Changing a minibinder against a Blastococcus NYN domain-containing protein

The binder covers a patch of the target made up of helical segments, a short strand and the loop that follows it. Arginines are plentiful there, interspersed with tyrosines, a leucine, a cysteine and glycines. The target is an NYN domain-containing protein from Blastococcus sp. TF02A_35, possibly just one domain of it, and the binder is a helical miniprotein of 66 residues.

Target sequence: MSSASAAAGPASAPVAAAVALLWDLDNVSVSRDDLPDLARALAALVPPQAPRIVAAHYRAYRTHRDMLAEQSFRVLCGGNQPEGTDGVLLRQARRLRRKRGIGQFVLASNDRDFARIATFGSLHVVTLDPTRLSARLRDRANAVTVLARAPAGWRTTTVEPS

Starting binder sequence: MTFDELLDAVQEAFHNSDDELFPILEAWWMKNYDRIEESEDGEELAGYKKELDEIVSEYKKRKGLN

Predicted complex (target, then binder):
């Protein structure tokens, strides 16, 4: 479909992907050997054309940047400050909303600070361990997906609040 | 120059930095981020790219790198 992607209609009325993936690597992560598979599992939760943003503190960024970029993630360094990764992702979320009209965010994090995304977009939270998911973030999420390691890869379970 | 092009250049500089250069780049980026993010002026963004390149070049010169 990319060969027909520039059909005059879509290009003349540029609708950015309705959803973006935001990945807090400092919070939702696995071993280095397993990280490429996790990245693929996360990317599979959004359309191929959706922005894929991942952020990590400086040392994790240096370690994983090339592999994540190879999987079409925009990889952002959060520096060494305690709230740096959260801030980078929140700024990107606001920019995606403001500049590209993206209103749906698939967020891989347990951190309560991201609950503020719900003030400007819908929030679909992804976690590896729902017992770690902050109550504030869960309360603002329109859906929660749990990714669990399984023998054949990653198993997903999605729960929408009633 | 677009915001995304400048952002990519900054991230490449971060990736290639060592433990001494990175804090310098981070301080520069954090100081200028709000202005860069709001800019719609490609010449202004190119000016920031020049600042970035100067920081890296001066560091390499001080350390004897090419």
């Amino acid at each position: 479909m990319s060969s027909a992607s520039a059909a005059a209609g879509p290009a003349s009325a540029p609708v950015a992907a309705a959803v973006a993936l935001l990945w807090d690597l400092d919070n939702v992560s696995v071993s280095r050997d397993d990280l490429p598979d996790l990245a693929r599992a996360l990317a599979a939760l959004v359309p191929p054309q959706a922005p894929r943003i991942v952020a990590a503190h400086y040392r994790a960024y240096r370690t994983h940047r090339d592999m994540l970029a190879e999987q079409s993630f925009r990889v952002l360094c959060g520096g060494n400050q305690p709230e740096g990764t959260d801030g980078v992702l929140l700024r990107q979320a606001r920019r995606l909303r403001r500049k590209r009209g993206i209103g749906q965010f698939v967020l891989a994090s347990n951190d309560r600070d991201f609950a503020r995304i719900a003030t400007f977009g819908s929030l679909h939270v992804v976690t590896l361990d729902p017992t770690r998911l902050s109550a504030r973030l869960r309360d603002r999420a329109n859906a929660v997906t749990v990714l669990a390691r399984a023998p054949a890869g990653w198993r997903t379970t999605t729960v929408e609040p009633s | 120059m677009t915001f995304d092009e400048l952002l990519d250049a900054v991230q490449e500089a971060f990736h290639n930095s060592d433990d001494e250069l990175f804090p310098i780049l981070e301080a520069w980026w954090m100081k200028n981020y709000d202005r860069i993010e709001e800019s719609e002026d490609g010449e202004e963004l190119a000016g920031y790219k020049k600042e970035l390149d100067e920081i890296v070049s001066e560091y390499k010169k001080r350390k004897g790198l090419n």

All structures and binding effects described here come from computation, not from measurement. Each candidate makes one change to the baseline, the best design so far, which at first is the starting binder.

What does H15→E do? The binder's H15, in its first helix, lies against the target's Y61 and R65, hydrogen-bonds to D66 and makes a backbone hydrogen bond with R62. The change is predicted to be strongly deleterious, and the binder no longer has a reliable placement. Glutamate might seem suited to the nearby arginines, but it removes a ring and brings a negative charge close to D66, and either could be costly.

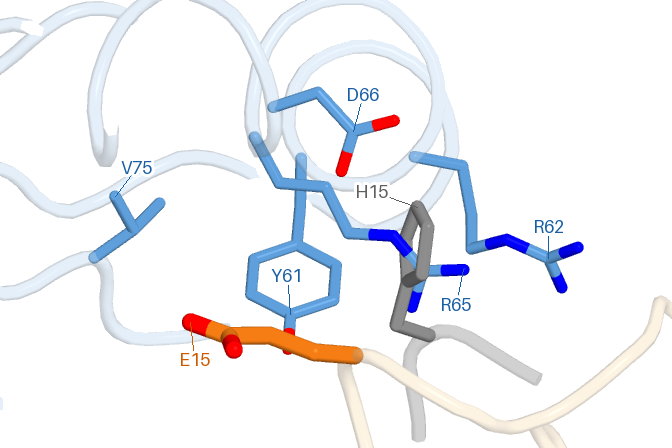
H15→E among the target's Y61, R62, R65, D66 and V75, with the old side chain gray, the new one orange and target residues blue. Each close-up shows one of several predicted models, with close polar atoms joined by dashes; the text follows the consensus of the predictions, so the two can differ.

How does F14→Q fare? One position earlier in the same helix, the binder's F14 rests on C77 of the target's strand. This candidate is predicted to bind far more weakly, and its position on the target becomes uncertain. A flexible, polar amide is probably a poor substitute for a broad nonpolar ring over the cysteine.

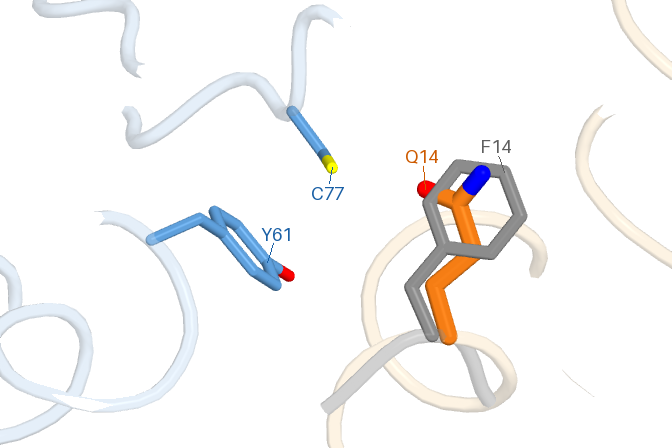
F14→Q beside the target's Y61 and C77.

What about H15→N, at the histidine that meets the target's Y61, R62, R65 and D66? The result is computed to be highly unfavorable, with no dependable model of the complex. Asparagine is uncharged and can form hydrogen bonds, so repulsion from D66 cannot account for both results here. The loss of the ring, common to both, is the likelier cause.

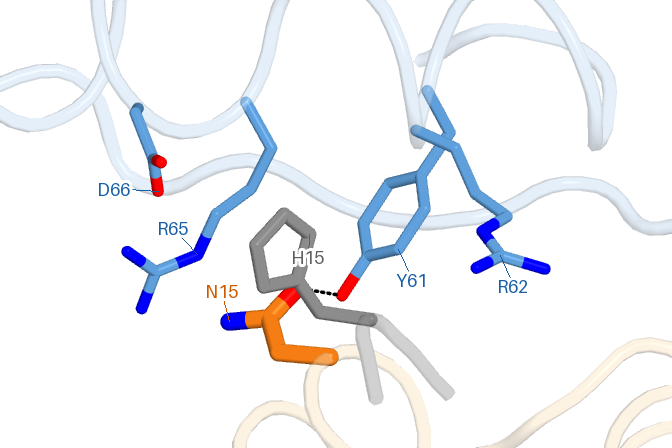
H15→N with the target's Y61, R62, R65 and D66.

What follows from E26→D? The binder's E26, in the second helix, only grazes the target loop formed by G78, G79, N80 and Q81. Shortening it is predicted to be deleterious, and the binding arrangement is left in doubt. Such light contacts do not explain the result, although aspartate's lower tendency to form helices may contribute.

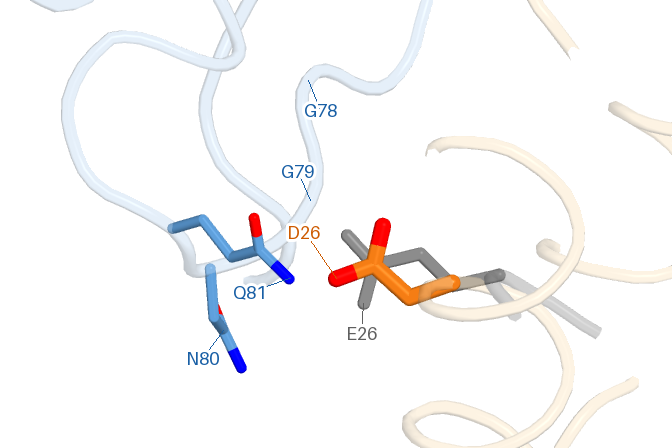
E26→D near the target's G78, G79, N80 and Q81.

And E26→Q, which keeps the length of the side chain skimming that loop but removes its charge? Weaker binding is predicted, again without a trustworthy placement. Neither charge nor length alone seems sufficient, so the position may need both, for reasons the contacts do not reveal.

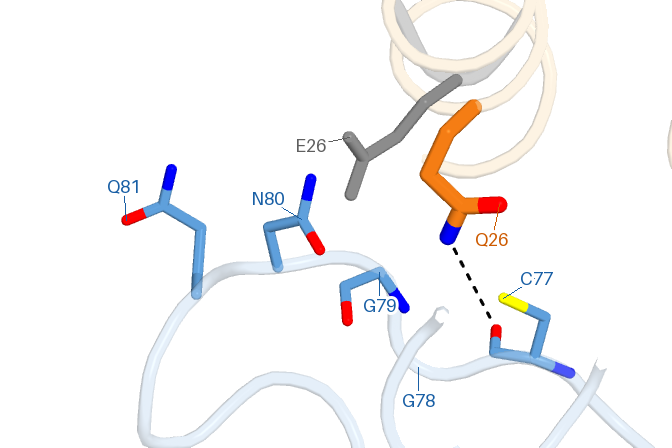
E26→Q alongside the target's C77, G78, G79, N80 and Q81.

How does H15→Y compare with the histidine that sits on the target's Y61 and R65 and bonds with R62 and D66? This candidate is predicted to bind much more tightly and becomes the baseline. Y15 retains those interactions and also presses against R62. A larger aromatic ring probably covers the tyrosine and arginine side chains more fully while still offering D66 a hydrogen bond. That reading also fits the outcomes for the ringless glutamate and asparagine.

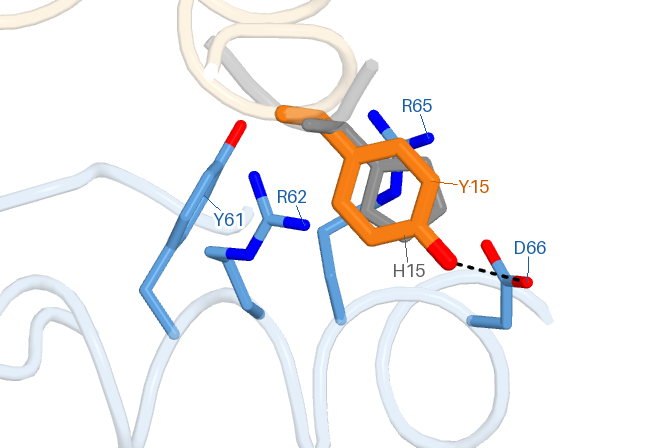
H15→Y with the target's Y61, R62, R65 and D66.

What is the effect of D4→Q? Near the start of the first helix, the binder's D4 lies against the target's R74, forming a salt bridge and a backbone hydrogen bond. The change is computed to be very unfavorable, and no convincing bound arrangement emerges. Glutamine cannot form the salt bridge, which suggests that this baseline depends on an acid in that neighborhood to hold R74.

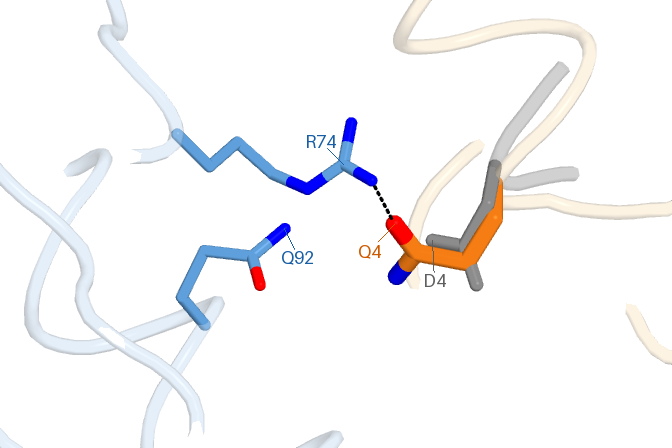
D4→Q near the target's R74 and Q92.

What happens with L7→E, a turn further along, where the binder's leucine nestles against the target's R74 and L76? The change is predicted to be beneficial, and E7 joins Y15 in the baseline. The glutamate still touches L76, while forming a salt bridge with R74 and a hydrogen bond with the target's Q92. Elsewhere, the binder's D4 gives up its salt bridge to R74, and its S17 loses a hydrogen bond to the target's Y58. Glutamate appears to suit this mixed site because its carbon stem can meet the leucine while its tip reaches polar partners.

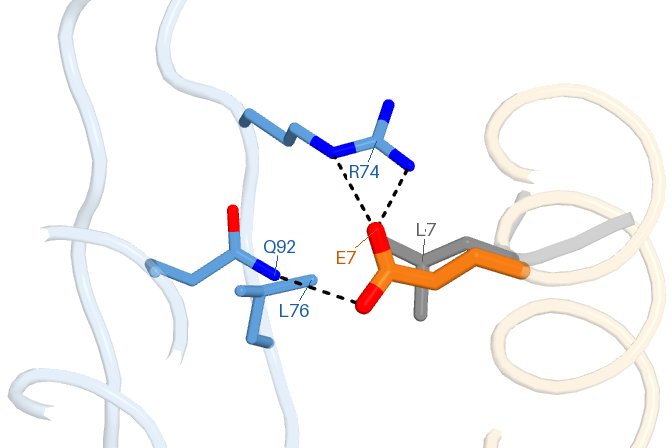
L7→E with the target's R74, L76 and Q92.

Does E40→Q matter? The binder's E40 sits in the loop after the second helix and forms a salt bridge with the target's K99. The change is predicted to be neutral, so the baseline stands. Q40 makes no lasting contact with the target, which implies that the original pair adds little, perhaps because water competes well for charges on a flexible loop.

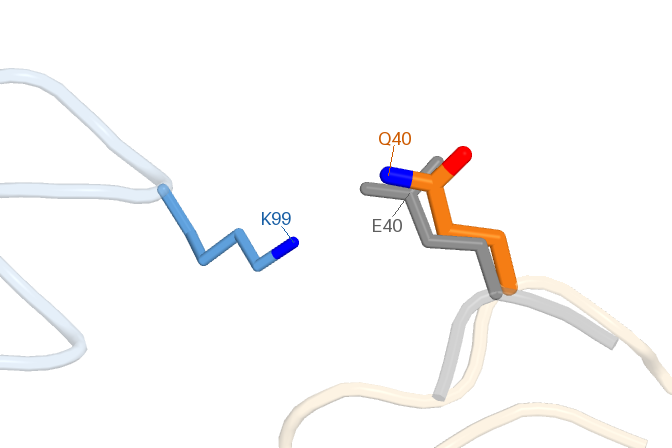
E40→Q beside the target's K99.

What comes of Y33→F, which removes only a hydroxyl from a second-helix residue lying on the target's R91? Binding is predicted to be much weaker. F33 still lies on R91, and the S17 bond to Y58 returns. However, the binder's M30 loses contact with R91, and its E37 loses both packing and a backbone hydrogen bond with the target's R95. The hydroxyl has no identified partner on the target, so it may act indirectly by helping to seat this helix.

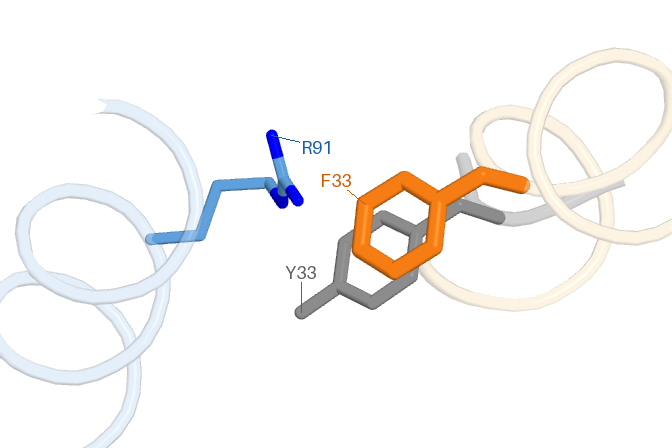
Y33→F against the target's R91.

How does F3→W turn out? The binder's F3, at the start of the first helix, rests against the target's R95. The larger ring is predicted to be strongly deleterious. W3 still touches R95 and the S17 bond to Y58 reappears, so the contacts offer no clear explanation. Tryptophan may simply fit the available space less well.

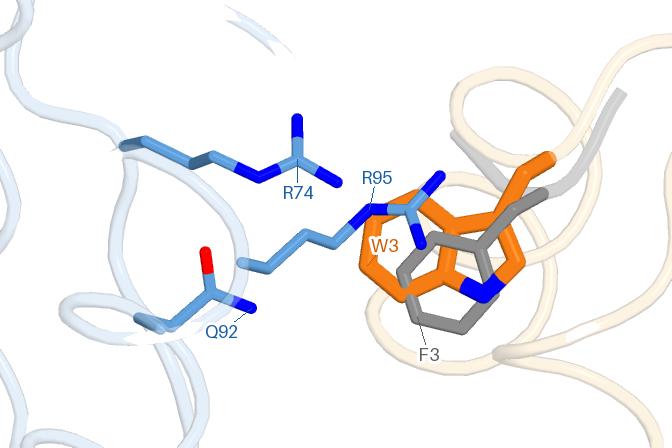
F3→W among the target's R74, Q92 and R95.

What if the phenylalanine on the target's R95 becomes a smaller, polar ring, through F3→H? This is computed to be highly unfavorable. H3 stays on R95, the binder's D4 and E7 gain salt bridges to that arginine, and S17 bonds to Y58. Meanwhile Y15 comes off R62, M30 comes off R91, and E37 loses its backbone hydrogen bond with R95. The contacts around R95 seem to reorganize, and the added salt bridges do not appear to compensate.

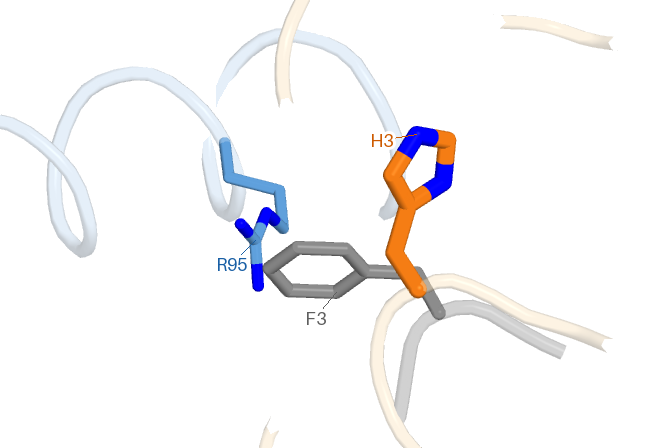
F3→H against the target's R95.

What does E7→A do to binding, given that the binder's glutamate engages the target's R74, L76 and Q92? The candidate is predicted to bind more weakly. Alanine keeps no persistent hold on the target, although S17 regains its bond to Y58. A methyl group is presumably too short to provide either leucine's packing or glutamate's polar interactions.

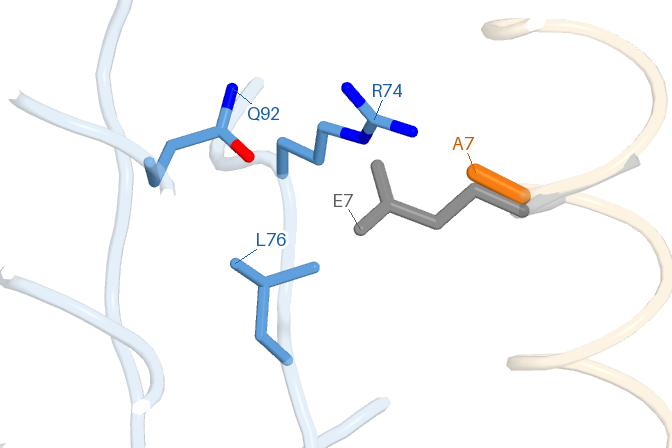
E7→A with the target's R74, L76 and Q92.

Consider F3→E: what happens when an acid replaces the ring beside the target's R95? Far weaker binding is predicted. E3 lies against R95 without forming a salt bridge, while D4 and E7 do form them, and E26 hydrogen-bonds to the backbone of the target's N80. M30 loses R91, and E37 loses its packing and backbone bond with R95. As with histidine, phenylalanine's nonpolar face seems more valuable here than extra charge pairing.

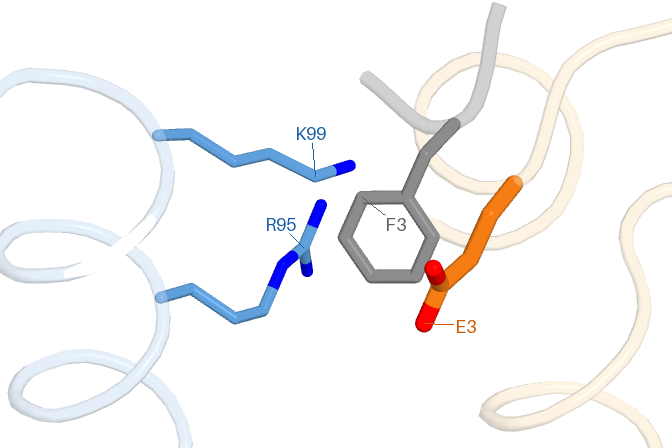
F3→E near the target's R95 and K99.

What difference does M30→W make? The binder's M30, in the second helix, leans on the target's R91. The computed effect is about neutral, and methionine stays. W30 touches the target's V88 as well as R91, and S17 bonds to Y58, but E37 no longer packs against R95. The gains and the loss may cancel, or added bulk may count for little here.

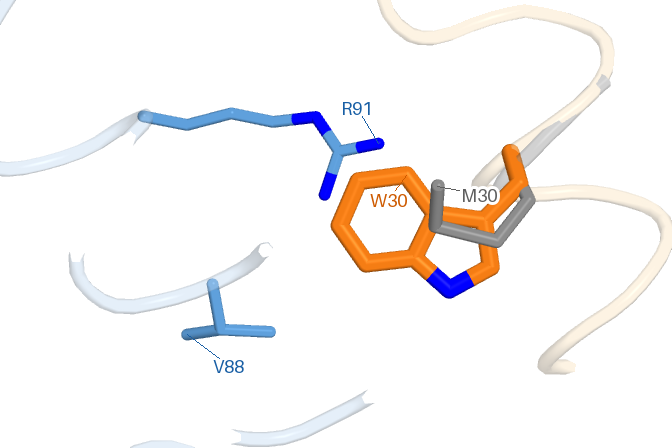
M30→W with the target's V88 and R91.

How does E7→W fare in place of the glutamate that spans the target's R74, L76 and Q92? It is predicted to be severely deleterious, and the binder cannot be placed with any assurance. Tryptophan removes the salt bridge and probably crowds the site as well, which would explain a larger penalty than alanine's.

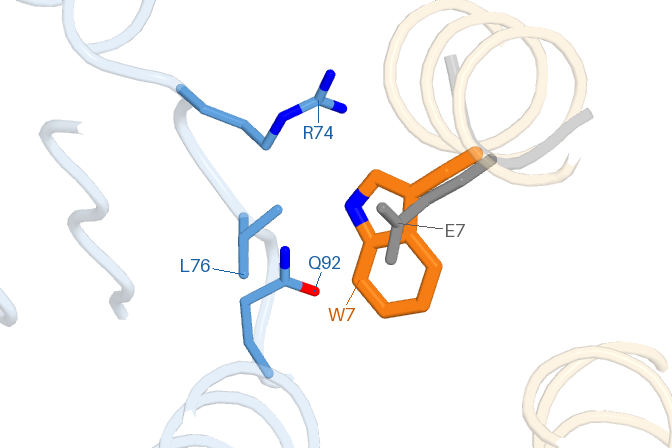
E7→W among the target's R74, L76 and Q92.

What about D4→F? In the current baseline, the binder's D4 only brushes the target's R74 and R95. Predicted binding is essentially unchanged, and the change is not kept. F4 settles against R74 to no evident advantage. The contrast with D4→Q probably reflects the different baseline: E7 now pairs with R74, so the charge at position 4 may be dispensable. Since the replacements also differ, this remains an inference.

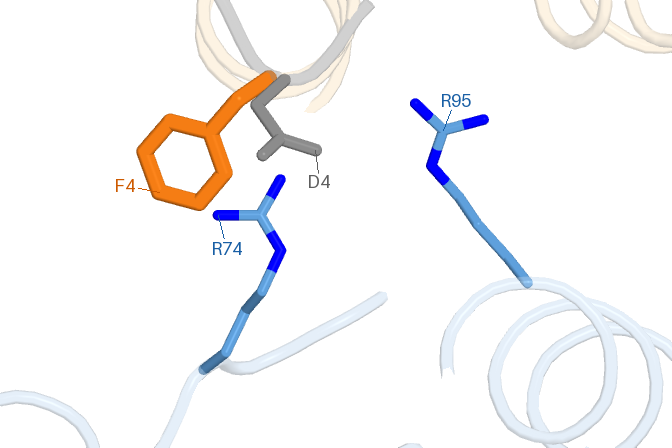
D4→F near the target's R74 and R95.

What results from M30→E, at the methionine resting on the target's R91? The change is computed to be favorable and enters the baseline. E30 replaces the packing contact with a salt bridge to R91. Given tryptophan's neutral result, this position seems to profit more from complementary charge than from extra surface, with the binder's Y33 already packing on the same arginine.

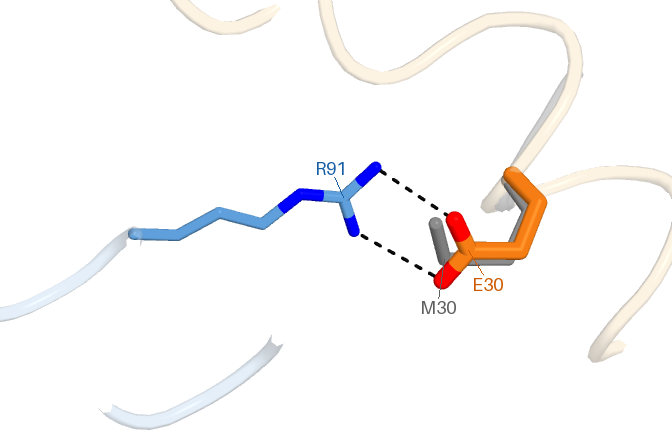
M30→E beside the target's R91.

How does F3→T compare with the phenylalanine lying on the target's R95? It is predicted to be deleterious, so the baseline remains. T3 hardly reaches R95 or K99. The binder's D4 and E7 form salt bridges with R95, and E37 packs on the target's R98, apparently without making up for the missing ring. Together with tryptophan, histidine and glutamate, this suggests a preference for phenylalanine's particular size and nonpolar character.

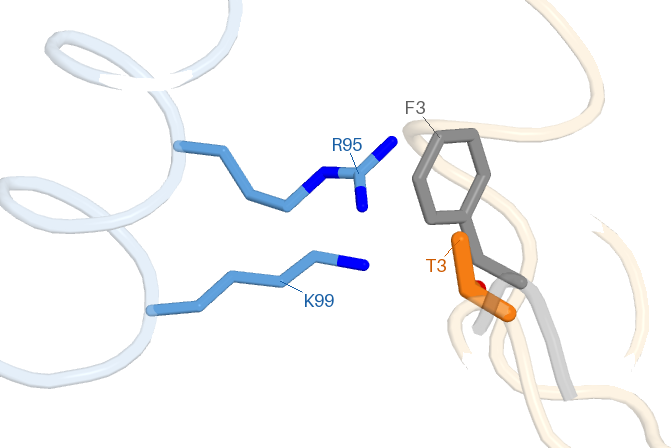
F3→T near the target's R95 and K99.

The best design overall carries L7→E/H15→Y/M30→E. It is predicted to bind much more tightly than the starting binder, and its interface is modelled with confidence.

Final binder sequence: MTFDELEDAVQEAFYNSDDELFPILEAWWEKNYDRIEESEDGEELAGYKKELDEIVSEYKKRKGLN

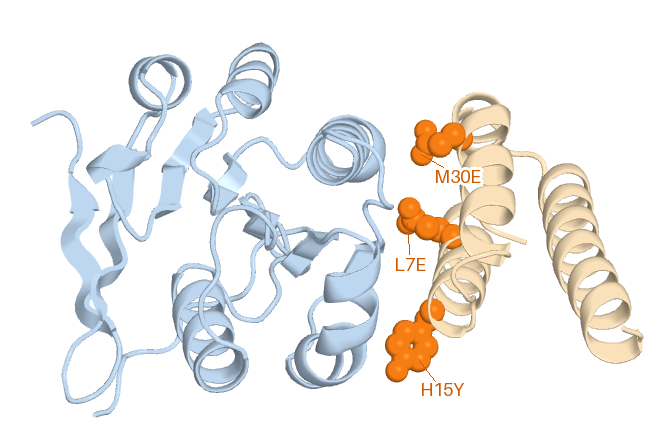
The whole final complex, with the target pale blue, the binder pale orange and the side chains that differ from the start as orange spheres.

Against this target, the predictions favor aromatic rings at particular sites, supported by well-placed acids. The largest predicted gain comes from tyrosine at binder position 15, covering the target's Y61, R62 and R65 and bonding to D66. The predictions also favor keeping F14 over the target's C77, F3 against R95, and Y33, hydroxyl included, against R91. Glutamate is preferred at position 7, where it reaches the target's R74 and Q92, at position 30, opposite R91, and, less explicably, at position 26.

Other binder residues contribute modelled contacts but were never varied, so their importance is untested. D8, E12 and D19 pair with the target's R74, R65 and R59, respectively, and E37 pairs with R95 and R98. Q11 engages Y61, L76 and C77, S17 bonds with R62, and F22 lies on Y58, C77 and G79. Position 40 tolerates losing its charge, as does position 4 in a design carrying E7.

The predictions argue against replacing the rings at positions 3, 14 and 15 with smaller polar side chains, and against tryptophan at positions 3 and 7. They also discourage adding acids merely because arginines are near. A new salt bridge appears to help where it preserves the surrounding packing, but not where it comes at the price of a well-seated ring.